# Shaping a nanobody against a Cytophagales GTP-binding protein

The target is a GTP-binding protein from Cytophagales: MKEKRKNLLKYAGEISSPVIKQDDIKKWESDAVKSVNDHFAQKFNEIKNEYSKLIDEFKWNDLVYKSNYSFKPIQGKTYHLYQKEDEKKSLFLSIIGPDEWDMLYIGSFNLMSNNKWEKIDE

The starting nanobody, numbered sequentially along its chain, is: QVQLVESGGGLVQAGDSLTLSCAASGRTRGINNMGWFRQHPGKEREFVASIGWLIGSIYYADSVKGRFTISRDDVKNMVYLQMNSLKPEDTAVYYCAASHSLTLLTLTEQYPYWGQGTQVTVSS

All structures and effects on binding described here are computational predictions, not measurements.

## The patch around the target's Trp60

Q: If binder Leu102 to Arg, in CDR3, is the only swap in the starting template, does predicted binding stay the same?

A: No, it decreases. Leu102 rests against the target's Lys59, Trp60 and Leu63, and its backbone hydrogen-bonds to target Asp56. With Arg, the candidate cannot be placed reliably, probably because a charge suits this largely nonpolar patch poorly.

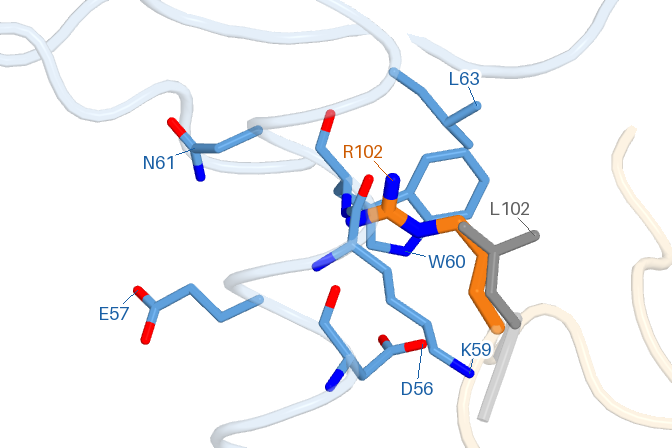
Binder Leu102 (gray) to Arg (orange), overlaid on the template's pose, with target residues including Asp56, Lys59, Trp60 and Leu63 in blue. In every panel, a dashed line is a polar contact in that particular model; the discussion ignores those that don't recur across predictions.

Q: Is predicted binding lower or higher after swapping binder Arg27 to Tyr and Leu54 to Phe?

A: Lower. In the template, Arg27 of CDR1 forms a salt bridge with target Glu122, while Leu54 of CDR2 nestles against target Trp60, Leu63 and Ile106. The candidate has no dependable binding geometry; the lost charge, the bulkier ring at 54, or both could be responsible.

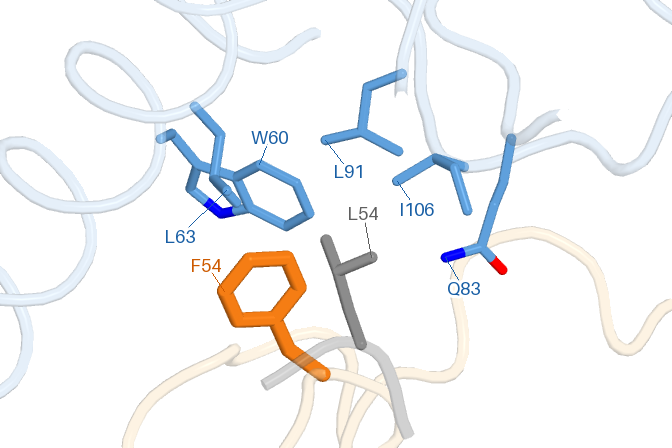
Binder Leu54 to Phe, overlaid on the template's pose, near target Trp60, Leu63 and Ile106.

Q: Does a candidate with binder Leu54 to Val and Leu102 to Phe gain or lose affinity?

A: It is predicted to lose affinity. Both leucines touch target Trp60 and Leu63, and without them the placement becomes uncertain. Val and Phe are also hydrophobic, which suggests that shape matters at one or both positions.

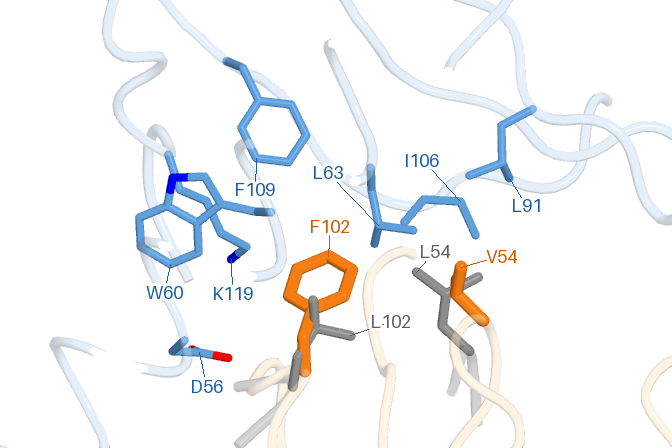
Binder Leu54 to Val and Leu102 to Phe, near target Trp60, Leu63 and Ile106.

Q: What does pairing binder Leu102 to Arg with Thr106 to Asn do to affinity?

A: It lowers predicted affinity. The swaps replace Leu102's nonpolar side chain and the CDR3 threonine that hydrogen-bonds to target Lys48, and no trustworthy complex emerges. Arg102 is unfavorable alone, so this says little about Asn106.

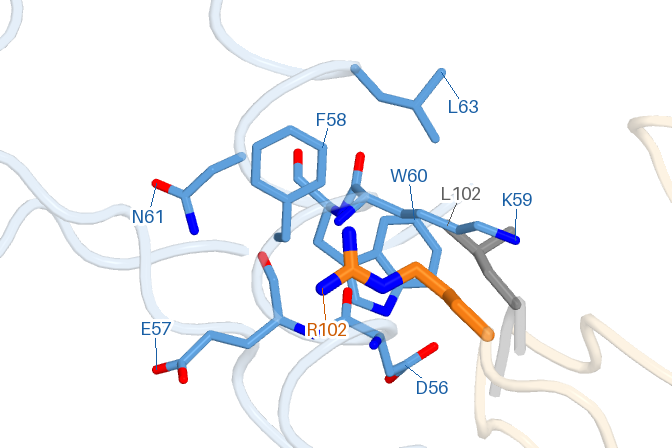
Binder Leu102 to Arg, overlaid on the template's pose, beside target Lys59, Trp60 and Leu63.

## CDR3 along the target helix

Q: With binder Ser101 to Arg and Thr106 to Ser, is the candidate a stronger or weaker binder than the template?

A: A stronger one, as modelled, and it becomes the template. Ser101 hydrogen-bonds to target Asp56. The longer, positive Arg forms a salt bridge there, hydrogen-bonds to target Asn49 and Ser52, and lies against target Lys53. Ser106 keeps the bond to target Lys48.

Elsewhere, binder Leu104 picks up target Tyr51, while binder Arg27 loses its salt bridge and binder Leu102 slips off target Leu63. Arginine's reach is a plausible source of the gain, although the swaps arrive together.

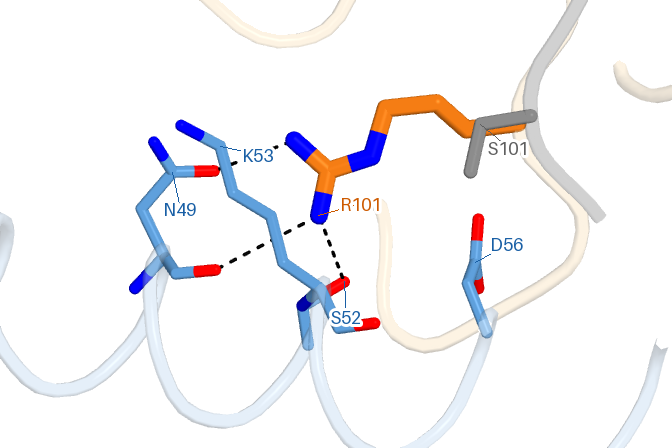
Binder Ser101 to Arg, with target Asn49, Ser52, Lys53 and Asp56.

Q: If binder Leu105 to Pro is the only difference from this template, is binding expected to stay the same?

A: No, it falls sharply. Leu105 only grazes target Ser52, yet the candidate finds no convincing orientation. Proline restricts the backbone and lacks an amide hydrogen, so it may distort CDR3.

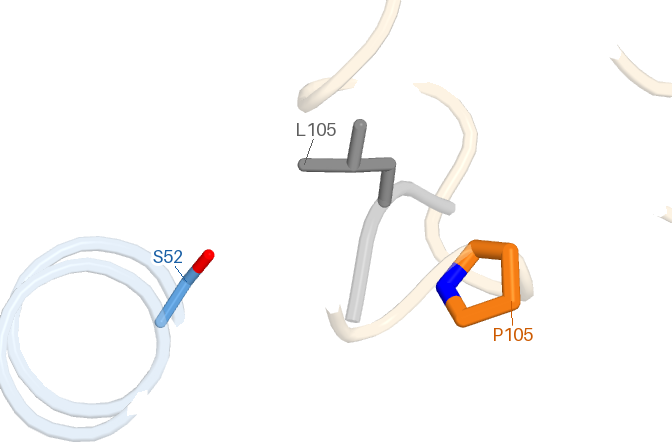
Binder Leu105 to Pro, beside target Ser52.

Q: Is computed binding lower or higher after binder Leu107 to Ala?

A: Much lower. Leu107 lies across target Asn45, Lys48 and Asn49, and with Ala the binder's position is unresolved. Even polar residues offer carbon surfaces for packing, which a lone methyl group probably cannot cover.

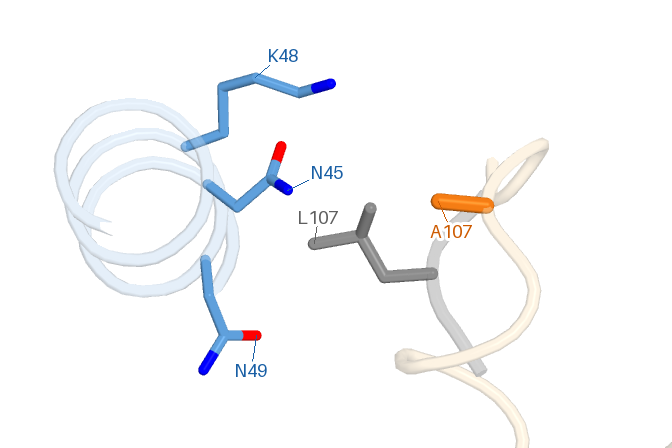
Binder Leu107 to Ala, with target Asn45, Lys48 and Asn49.

Q: Does combining binder Arg101 to Lys with Leu105 to His gain or lose affinity?

A: It loses a great deal of predicted affinity, and no reliable complex forms in the model. Lys keeps the charge facing target Asp56 but lacks the branched head with which Arg can also engage target Asn49 and Ser52. His105, replacing a glancing contact with target Ser52, could equally be at fault.

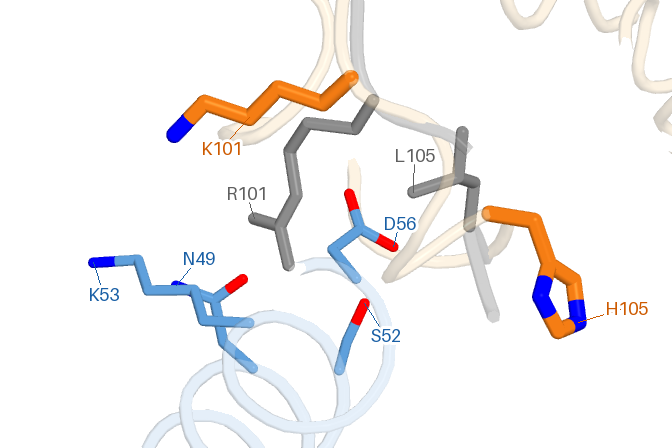
Binder Arg101 to Lys and Leu105 to His, overlaid on the template's pose, with target Asn49, Ser52, Lys53 and Asp56.

## The contact loops and their supporting residues

Q: What does binder Gly52 to Ser, in CDR2, do to affinity?

A: It raises predicted affinity, and the swap joins the template. Neither residue touches the target steadily. Nearby, binder Leu54 gains contact with target Leu91, while binder Arg101 loses its bond to the backbone of target Asn49 and binder Leu102 stops packing against target Asp56. Ser may steady CDR2, being less flexible than Gly.

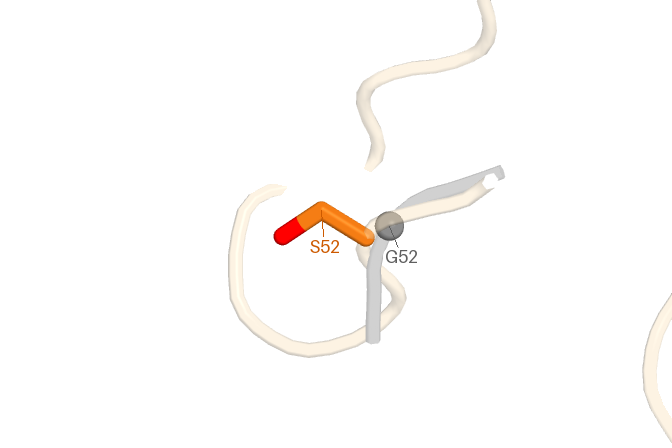
Binder Gly52 to Ser, with no target residue near enough to draw.

Q: Does Arg101 to Leu make the nanobody a stronger or weaker binder?

A: A far weaker one, by prediction. Leu still touches target Asp56 but cannot reproduce the salt bridge or the hydrogen bonds to target Asn49 and Ser52. Binder Thr103 also loses its backbone bond to target Ser52. This stretch of helix appears to need polar partners as well as packing.

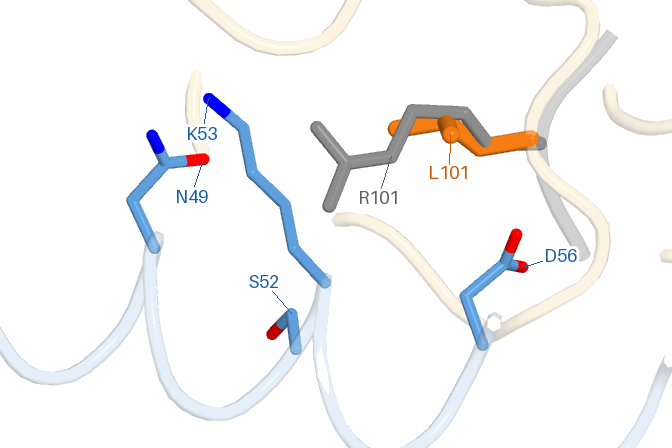
Binder Arg101 to Leu, with target Asn49, Ser52, Lys53 and Asp56.

Q: With binder Asn33 to Leu as the only swap, does modelled binding remain the same?

A: No, it drops steeply. Asn33, in CDR1, has no lasting target contact, yet the candidate cannot be positioned with confidence. Direct contacts do not explain this.

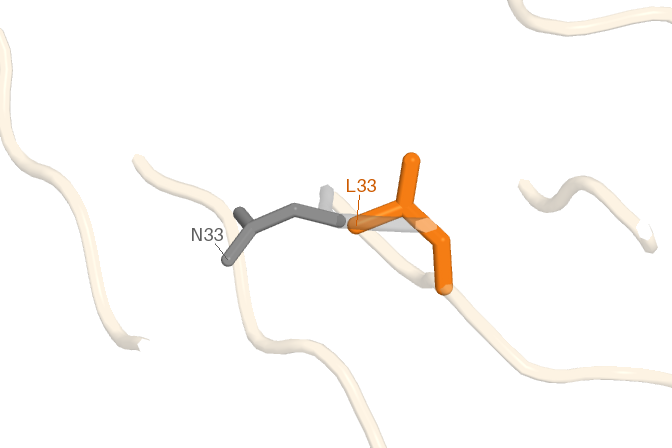
Binder Asn33 to Leu, with no target residue within drawing range.

Q: Is predicted binding lower or higher after binder Trp53 to Leu?

A: Much lower. Neither CDR2 side chain holds the target, but other contacts shift. Binder Leu54 leaves target Leu91 and binder Thr103 loses its backbone bond to target Ser52, although binder Arg101 and Thr103 add contacts with target Asp56. The large ring may brace the loops.

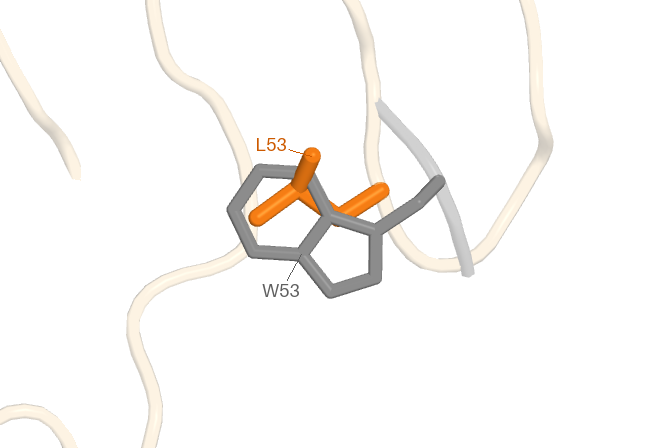
Binder Trp53 to Leu, with no target residue close enough to show.

Q: Does the nanobody gain or lose affinity with Gly30 to Val, in CDR1?

A: It is expected to lose affinity. Gly30 skims target Tyr105 and Ile106, whereas Val brushes target Glu122. Binder Arg29 loses its packing on target Pro98 and its salt bridge to target Asp99, and binder Leu54 leaves target Leu91. Glycine may permit the turn that positions Arg29.

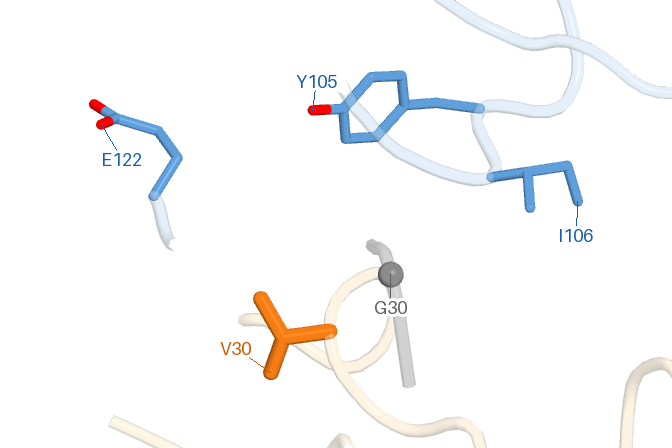
Binder Gly30 to Val, with target Tyr105, Ile106 and Glu122.

Q: What do binder Gly30 to Leu and Leu104 to Ile together do to affinity?

A: They greatly lower predicted affinity, leaving the geometry uncertain. Leu104 of CDR3 sits against target Tyr51, Ser52 and Ile55, with a backbone bond to that serine. Ile branches nearer the backbone and may fit poorly, but replacing Gly30 could also contribute.

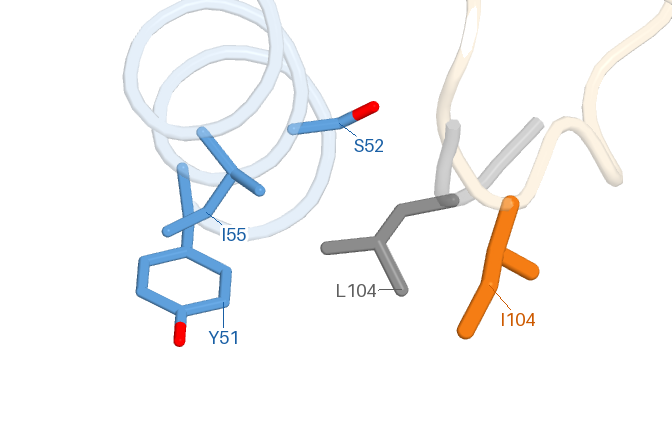
Binder Leu104 to Ile, with target Tyr51, Ser52 and Ile55.

Q: Is a nanobody carrying both Asn33 to Leu and Trp53 to Leu a stronger or weaker binder?

A: A weaker one in the prediction, though the drop is smaller than for either swap alone. Neither position contacts the target steadily. Binder Leu54 loses target Leu63 and Leu91, and binder Arg101 trades its bond to target Asn49 for packing on target Lys53 and Asp56. Why the penalties do not add up is unclear.

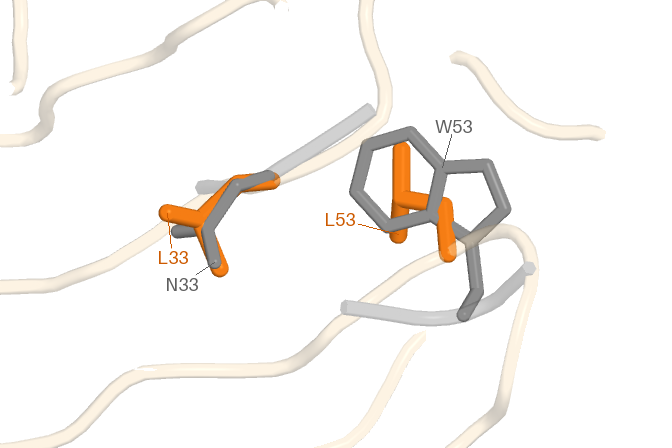
Binder Asn33 to Leu and Trp53 to Leu, with no target residue near enough to draw.

## The rim of the interface

Q: If binder Gly56 to Asp and Leu105 to Thr are the only differences from the template, does predicted binding stay the same?

A: No, it increases, and both swaps are kept. Binder position 56, in CDR2, still has no steady target contact, and Thr105 grazes target Ser52 as Leu does. Binder Arg101 gains a bond to the backbone of target Ser52 and packing on target Asp56, while binder Leu102 regains target Leu63.

Meanwhile, binder Asn32, Leu54 and Asp74 lose target Trp60, Leu91 and Lys89, respectively. CDR3 may be seated better, but neither swap can be credited alone.

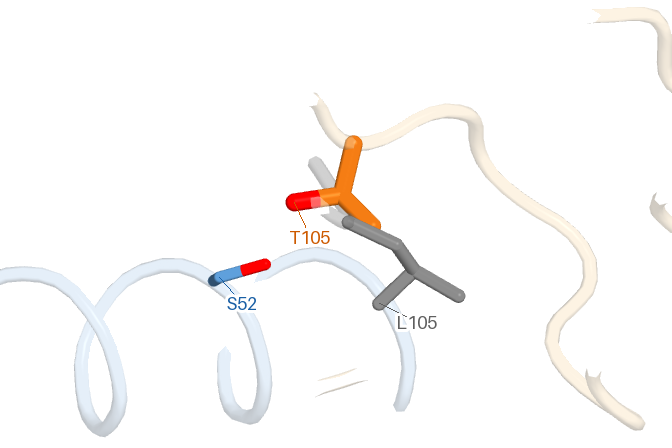
Binder Leu105 to Thr, beside target Ser52.

## The whole interface

The best design carries Gly52 to Ser, Gly56 to Asp, Ser101 to Arg, Leu105 to Thr and Thr106 to Ser. It is predicted to bind far better than the starting nanobody, with moderate confidence in the modelled interface.

Its sequence is: QVQLVESGGGLVQAGDSLTLSCAASGRTRGINNMGWFRQHPGKEREFVASISWLIDSIYYADSVKGRFTISRDDVKNMVYLQMNSLKPEDTAVYYCAASHRLTLTSLTEQYPYWGQGTQVTVSS

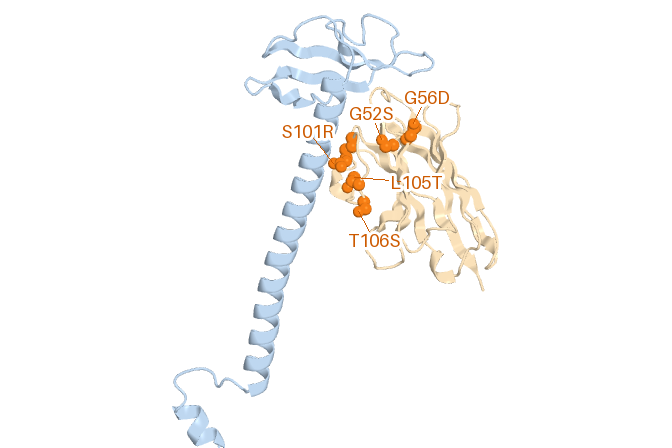
The final complex, with the target pale blue, the binder pale orange and side chains that differ from the start as orange spheres.

The predictions favor a binder that meets the target's helix with polar groups flanked by leucines. Binder Arg101, Thr103 and Gln110 supply hydrogen bonds to target Ser52, Asp56 and Asn49, respectively. Binder Leu54 and Leu102 cover the patch around target Trp60, and binder Leu107 covers target Lys48 and Asn49. Off the helix, binder Arg29 pairs with target Asp99 and rests on target Pro98 and Tyr105.

Behind these contacts, the predictions favor keeping the binder's Gly30, Asn33 and Trp53, with Ser at 52 and the combination of Asp56 and Thr105. They disfavor a positive charge at binder position 102, a nonpolar replacement for Arg101, proline at 105 and a trimmed side chain at 107.